The target is a response regulator transcription factor from Sphingobacteriales, possibly one domain of it. Such proteins commonly relay signals in bacterial two-component systems.

Target sequence: MVKRILIIEDDPGILELLYFIFETEGYKVDGFLKGKSAADITLLKPDLIILDIRIEGFAQTGDQICADLKAIIPPYNTPVLLLSAEKNLSQLAAACFSDSFLAKPFDLNTLLKRVSELAA

The binder is a nanobody, numbered sequentially along the chain shown rather than by an antibody scheme.

Starting design: EVQLVESGGGVVQPGGSLRLSCAASGSVSGSRVMAWYRQAPGKQRELVALIASDGYALSADSVKGRFTISRVNAKDTVYLQMNSLRPEDTALYYCYMYLLRRGTTDEYWGQGTLVTVSS

Computed backbone of the complex, before any changes:
Amino acid sequence: MVKRILIIEDDPGILELLYFIFETEGYKVDGFLKGKSAADITLLKPDLIILDIRIEGFAQTGDQICADLKAIIPPYNTPVLLLSAEKNLSQLAAACFSDSFLAKPFDLNTLLKRVSELAA
Amino acid sequence: EVQLVESGGGVVQPGGSLRLSCAASGSVSGSRVMAWYRQAPGKQRELVALIASDGYALSADSVKGRFTISRVNAKDTVYLQMNSLRPEDTALYYCYMYLLRRGTTDEYWGQGTLVTVSS
């Protein structure tokens, strides 16, 4: 069964590399340069969600979107990874109950290991 | 149809430098990632570095700080600047292109250029 990763990343170059990285590992990728609400994300039925915190031109940050996902009733169990250059990333991840986080710039092997563990 | 042609390989002493280049022939439209892979004798092919259309680049941990990938916009020419070379960098180096939003038939490999690091 092919796992689906939904990515919100407003940097086109980073998004291109994430497509390559995950597609060559056998994932299906749904990548977006613009933000999406928690409700819109759930309609796409991803197996893993990767969010940048700062999303240019969108009303919510990635940690706010994550908090909305985690507040869904009945519980929405798709894991969320925050991928960001924000200095307070660990604090924001804890506050929104994200399943994991990784700082930019990221190490390729660390990213792949984190994702494989979450999508398992 | 895309063909990738590598050049710049050779024999160099430990601590030396080489610059590999890869030129794409043929017309390619759309988003694409270019990369360098290498394969040492008896080992599996491994990713060395990759670069997005806009120049955003990543390197493998094994070469981080020593190898730099770059590209010339509009021509799909990529370079690999290899500094502080070590004997373990000895390998056949392959240029690679991946067309985004396409199946596996939309990846292209060069024939390889040999890099030998020996004293």

Structures and outcomes alike are computed here, not measured, so every statement about binding is a model's prediction rather than an experimental finding.

The starting design sits on a target surface with a greasy centre, L17 and F20, and an acidic rim that includes D11, E16, E23 and D107. From CDR1, binder S31 hydrogen-bonds to E16, and V33 lies against E16, L17 and F20. In CDR2, L50, A52, Y56 and L58 cover the helix around L17, while S53 hydrogen-bonds to E16 through both backbone and side chain. D54 hydrogen-bonds to the backbone of G13 but sits near D11, a like charge. In CDR3, Y96 and Y98 meet F20, Y98 also reaches T24 and hydrogen-bonds to E23, and L100 rests on E16 and Y19. This is the first working design.

## Candidate 1: I51A/R101K

Two replacements come together. I51, in CDR2, only grazes the target's L17; R101, in CDR3, has no steady target contact. Predicted binding is essentially unchanged, and the working design stays as it is. A51 still grazes L17, K101 still finds no lasting partner, and the unchanged L58 gains contact with L108. A likely reason is that neither side chain carries much of the interface.

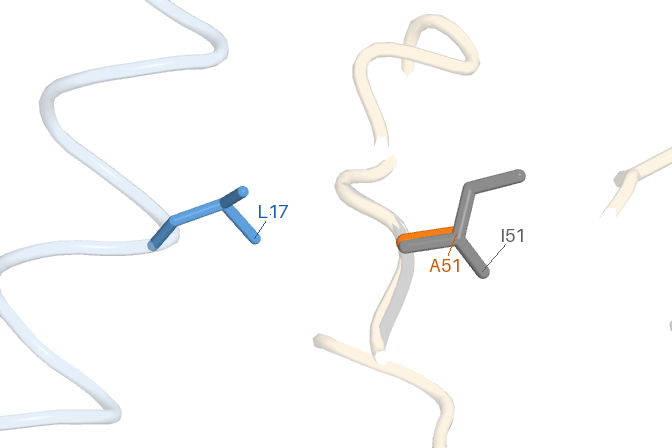
Close-up of I51A, with the old side chain in gray, the new one in orange and the target's L17 in blue. Dashes in these pictures mark polar contacts in a single prediction; only those that persist from model to model count as bonds in the text.

## Candidate 2: L50F/L58K

Both replacements fall in CDR2. L50 covers the target's L17 and F20, while L58 covers L17 and F106. The candidate ranks far lower and is not carried forward. Its modelled pose is too uncertain to read new contacts. The pair cannot be separated, but a charged lysine in place of a greasy leucine probably suits L17 and F106 poorly.

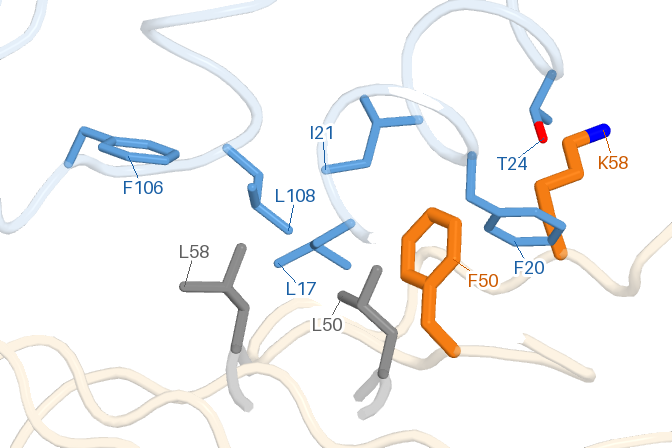
Close-up of L50F/L58K, with target residues L17, F20, I21, T24, F106 and L108 drawn.

## Candidate 3: D54E

D54 in CDR2 hydrogen-bonds to the backbone of the target's G13 while lying close to acidic D11. The replacement keeps the negative charge on a longer side chain. Computed binding goes down, and the working design is retained. E54 now sits near E16, another like charge; the hydrogen bond to G13 is gone, and binder Y56 loses its contact with G13. Keeping an acid beside an acidic surface is a plausible part of the cost.

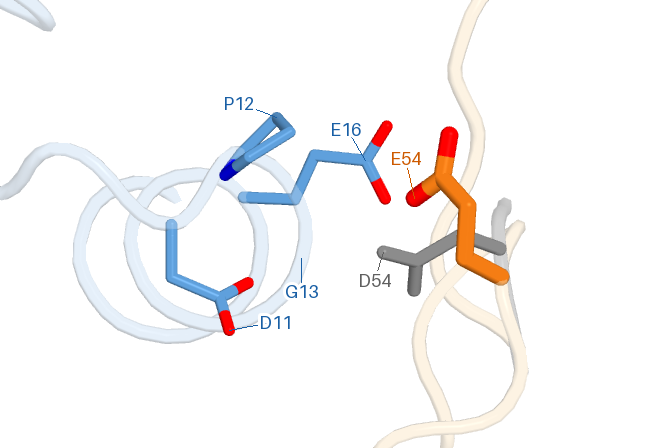
Close-up of D54E, with target residues D11, P12, G13 and E16 drawn.

## Candidate 4: L58V

This replacement tests L58 by itself, at the CDR2 position that covers the target's L17 and F106. Valine is also greasy, but smaller. The predicted effect is negative, so L58 remains in the working design. V58 keeps L17 and meets L108, but no longer touches F106. The smaller side chain probably offers less hydrophobic surface here.

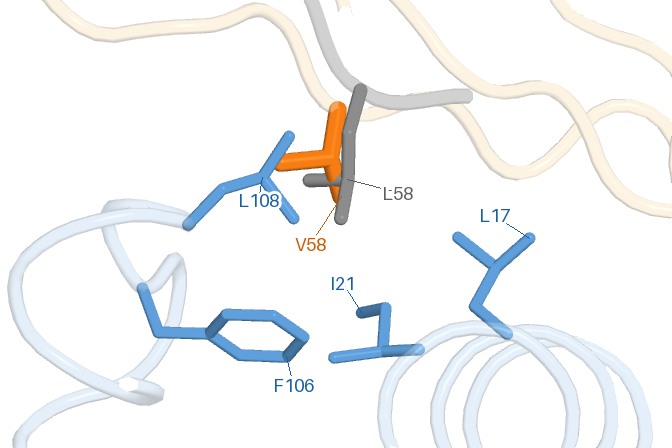
Close-up of L58V, with target residues L17, I21, F106 and L108 drawn.

## Candidate 5: S53R

S53, in CDR2, makes two kinds of hydrogen bond to the target's E16, one from its backbone and one from its side chain. Arginine brings a positive charge towards that acid, but also much more bulk. Predicted binding is greatly reduced, and S53 stays. The model gives no dependable placement for R53, so any salt bridge with E16 remains unconfirmed. Size is the likelier problem: the long side chain may not fit where serine sits.

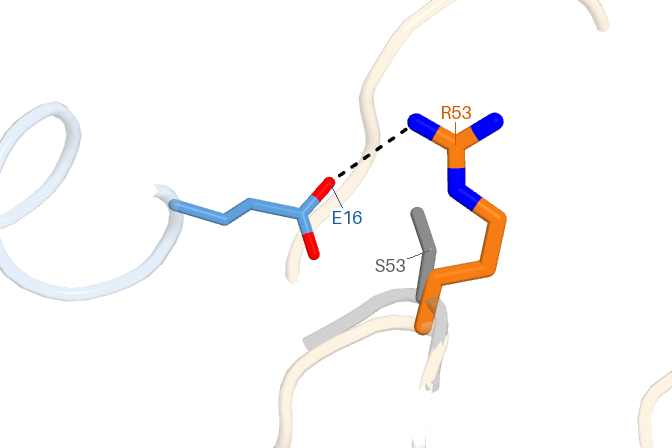
Close-up of S53R, with the target's E16 drawn.

## Candidate 6: A52L/S53G

Two neighbouring CDR2 residues change. A52 lies against the target's G13, E16 and L17; S53 provides the paired hydrogen bonds to E16. Computed binding goes down sharply, and neither replacement is kept. The new contacts cannot be read with confidence. Leucine adds bulk at 52 and glycine removes the serine hydroxyl at 53; either change could contribute, and this candidate does not tell them apart.

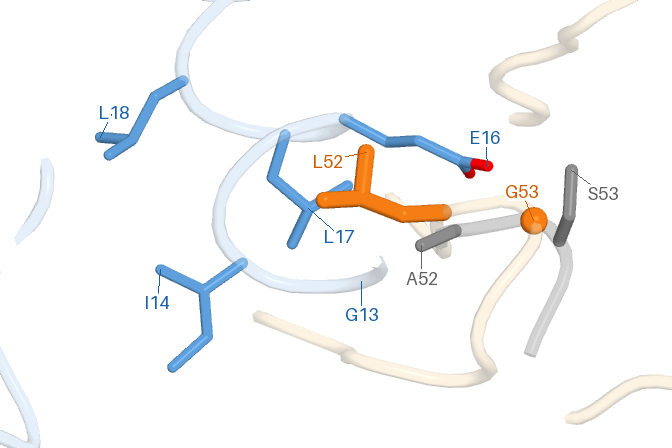
Close-up of A52L/S53G laid onto the earlier design's pose, with target residues G13, I14, E16, L17 and L18 drawn.

## Candidate 7: A57V/Y98E/R101L

A57, in CDR2, grazes the target's L17. In CDR3, Y98 lies against F20 and T24 and hydrogen-bonds to E23, while R101 has no steady contact. With all three replaced, the candidate ranks far lower, leaving the working design in place. None of the new side chains has a trustworthy pose. No single replacement can be blamed, though Y98E exchanges an aromatic ring for a negative charge near E23, which looks unfavourable.

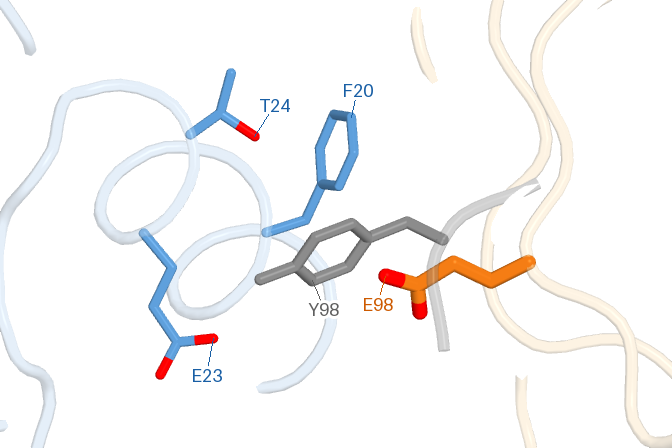
Close-up of Y98E, with target residues F20, E23 and T24 drawn.

## Candidate 8: S53N

Position 53 is again the only one changed. The starting serine hydrogen-bonds to the target's E16 from backbone and side chain; asparagine is polar too, but larger. The predicted effect is strongly negative, and S53 is retained. N53 has no reliably modelled contacts. Since a polar group alone does not preserve the predicted binding, serine's small size probably matters as well.

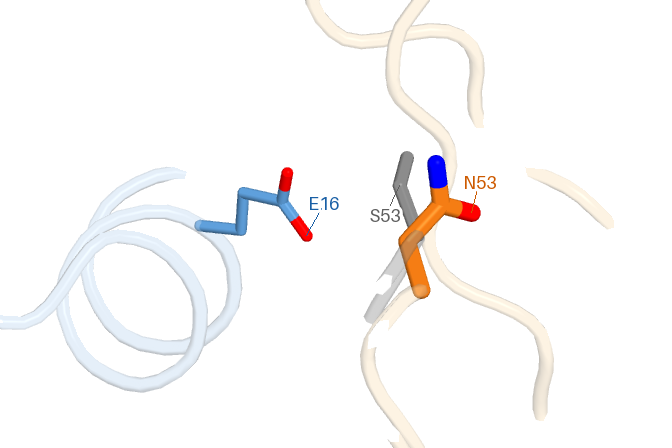
Close-up of S53N, with the target's E16 drawn.

## Candidate 9: A52S

A52 nestles against the target's G13, E16 and L17. Serine adds a hydroxyl with little extra bulk. This candidate ranks higher, and S52 is carried forward into the working design. S52 keeps all three contacts, although neighbouring D54 loses its hydrogen bond to the backbone of G13. A small polar side chain seems to suit a spot bordered by both E16 and L17, but the listed contacts do not show where the gain comes from.

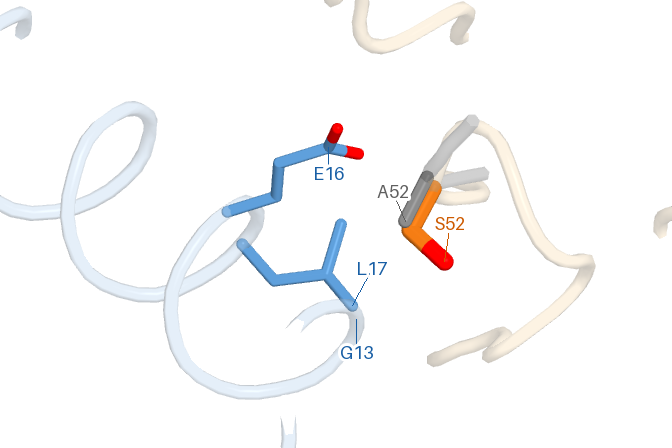
Close-up of A52S, with target residues G13, E16 and L17 drawn.

## Candidate 10: V33Y/Y98F/L100V

This set spans CDR1 and CDR3. V33 covers the target's E16, L17 and F20; Y98 covers F20 and T24 and hydrogen-bonds to E23; L100 rests on E16 and Y19. Predicted binding is much reduced, and none of the three is adopted. The pose is too uncertain to assign contacts. Added bulk at 33, a missing hydroxyl at 98 and a smaller side chain at 100 are all possible causes, with no way here to divide the loss.

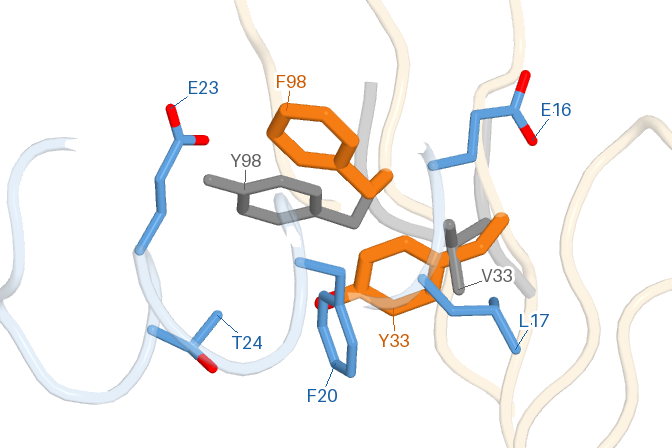
Close-up of V33Y/Y98F laid onto the earlier design's pose, with target residues E16, L17, F20, E23 and T24 drawn.

## Candidate 11: G30S

G30 lies in CDR1 and has no steady contact with the target. Serine adds a small polar side chain. Computed binding goes down, so the glycine stays. S30 also makes no steady contact, and the interface offers no explanation for the drop.

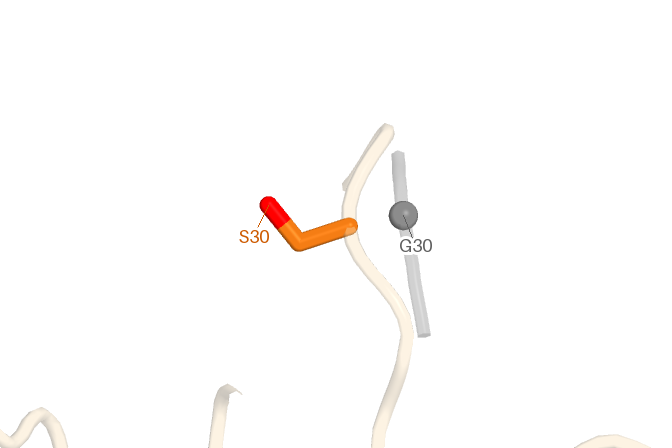
Close-up of G30S, where no target residue is close enough to be drawn.

## Candidate 12: L50Y/I51V/Y96R

In the working design, L50 covers the target's L17, F20 and I21, I51 grazes L17, and the CDR3 residue Y96 lies against F20. All three change at once. The candidate ranks far lower and is set aside. No new contact can be read reliably. The effects remain entangled, but Y96R replaces an aromatic ring facing F20 with a charged chain, a doubtful match for that greasy residue.

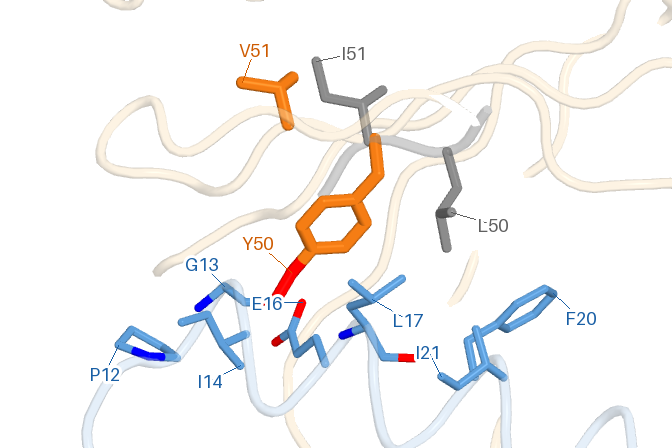
Close-up of L50Y/I51V, with target residues P12, G13, I14, E16, L17, F20 and I21 drawn.

## Candidate 13: Y56D

Y56, in CDR2, spreads over the target's G13, I14 and L17. Aspartate gives up the ring and adds a negative charge. Predicted binding falls a long way, and Y56 remains. D56 sits near D11, a like charge, and none of the tyrosine's former contacts persists. With D54 already close to D11, a second acid probably adds to the repulsion.

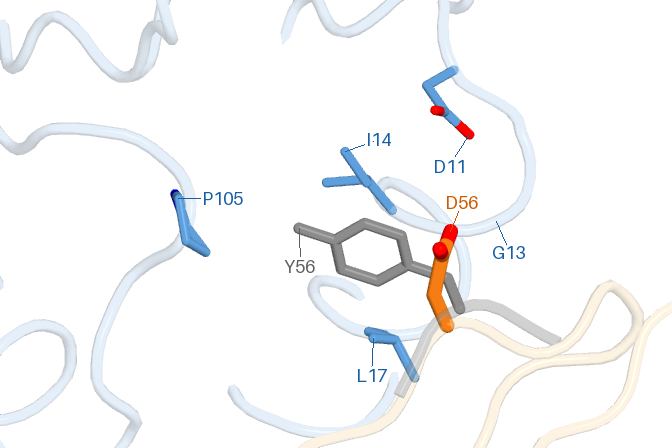
Close-up of Y56D, with target residues D11, G13, I14, L17 and P105 drawn.

## Candidate 14: R32N/D54Y/L100F

R32, in CDR1, grazes the target's E16. D54 sits near like-charged D11 and no longer has its hydrogen bond to G13, while L100 in CDR3 rests on E16 and Y19. With these three replacements, predicted binding is improved, and all three join the working design. N32 still grazes E16, F100 keeps both of the leucine's contacts, and Y54 now lies against P12, G13 and E16. Removing an acid near D11 may help, but the gain belongs to the set.

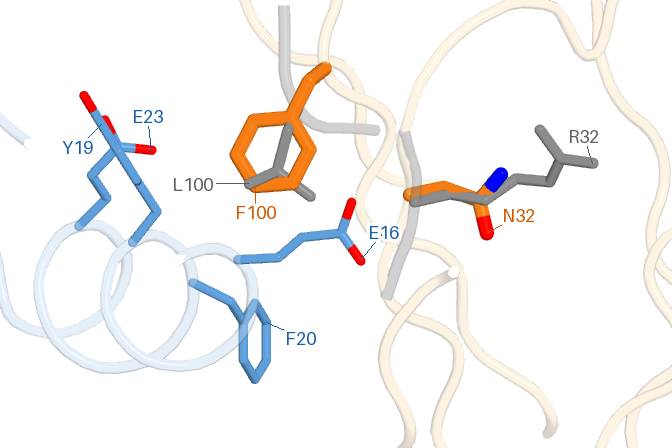
Close-up of R32N/L100F, with target residues E16, Y19, F20 and E23 drawn.

## Candidate 15: Y98F

Here Y98 changes alone. It covers the target's F20 and T24 and hydrogen-bonds to E23; phenylalanine keeps the ring but lacks the hydroxyl. The predicted effect is strongly negative, and Y98 stays. F98 still touches F20 and T24, but the hydrogen bond to E23 is gone. That lost polar contact is the likely reason.

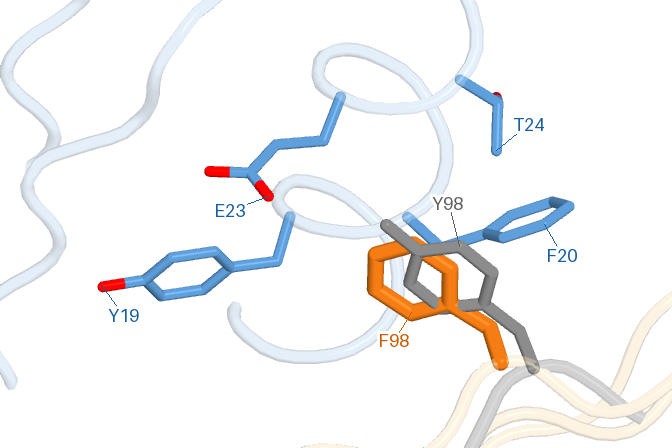
Close-up of Y98F, with target residues Y19, F20, E23 and T24 drawn.

## Candidate 16: L50A/Y56D

L50 covers the target's L17 and F20, while Y56 lies against I14 and L17. Y56D returns, now beside Y54 rather than D54 and joined by L50A. Computed binding goes up, and both replacements are carried forward. A50 keeps F20 but loses L17. D56 touches G13 and I14, still near like-charged D11. Binder L47 gains F20, and L58 exchanges F106 for I21. The smaller residue at 50 may let its greasy neighbours settle differently, but the pair's effects are not separated.

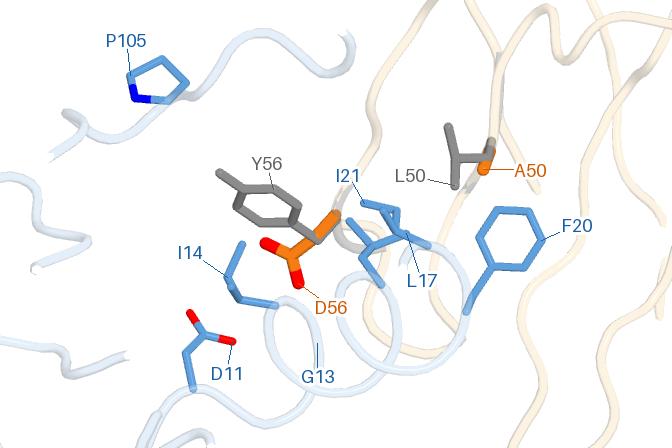
Close-up of L50A/Y56D, with target residues D11, G13, I14, L17, F20 and I21 drawn.

The last working design is the overall best, with predicted binding far better than that of the start. It carries R32N, L50A, A52S, D54Y, Y56D and L100F.

Final design: EVQLVESGGGVVQPGGSLRLSCAASGSVSGSNVMAWYRQAPGKQRELVAAISSYGDALSADSVKGRFTISRVNAKDTVYLQMNSLRPEDTALYYCYMYLFRRGTTDEYWGQGTLVTVSS

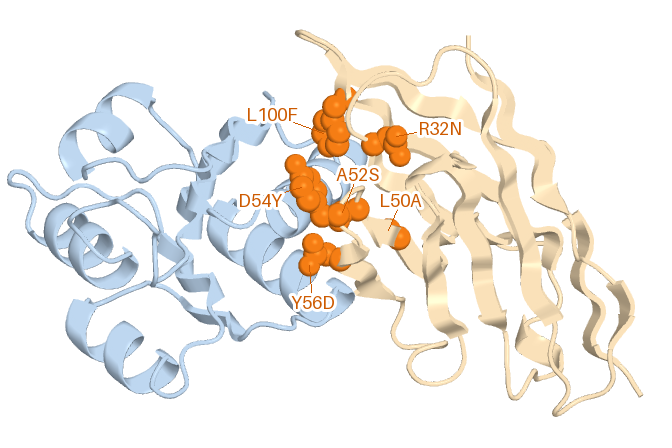
The whole final complex, with the target in pale blue, the binder in pale orange and the side chains that differ from the start as orange spheres.

## What this target wants from a binder

The predictions favor a compact, partly polar CDR2 over the target's G13, E16 and L17. S53 is the clearest requirement: arginine and asparagine each cost heavily alone, and glycine fares badly in a pair. At 52, small serine is favored, while bulky leucine fails only in company. Position 58 favors leucine over smaller valine; lysine there belongs to a poor pair.

In CDR3, Y98 needs both its ring, for F20 and T24, and its hydroxyl, for the hydrogen bond to E23. Y96 also meets F20, and its one replacement, arginine, appears only in a poor set. Aromatic F100 fits against E16 and Y19, though its own share of the gain is unknown.

Near D11, the predictions advise against simply lengthening the acid at 54; tyrosine there belongs to a favorable set. Aspartate at 56 depends on context: poor alone beside D54, favorable with Y54 and A50 in place. At 50, alanine appears in a favorable pair, while phenylalanine and tyrosine appear only in poor combinations. Overall, the predictions favor greasy or aromatic contacts around L17 and F20, small hydrogen-bonding groups at E16, and caution with added bulk in CDR2 or added negative charge along the acidic rim.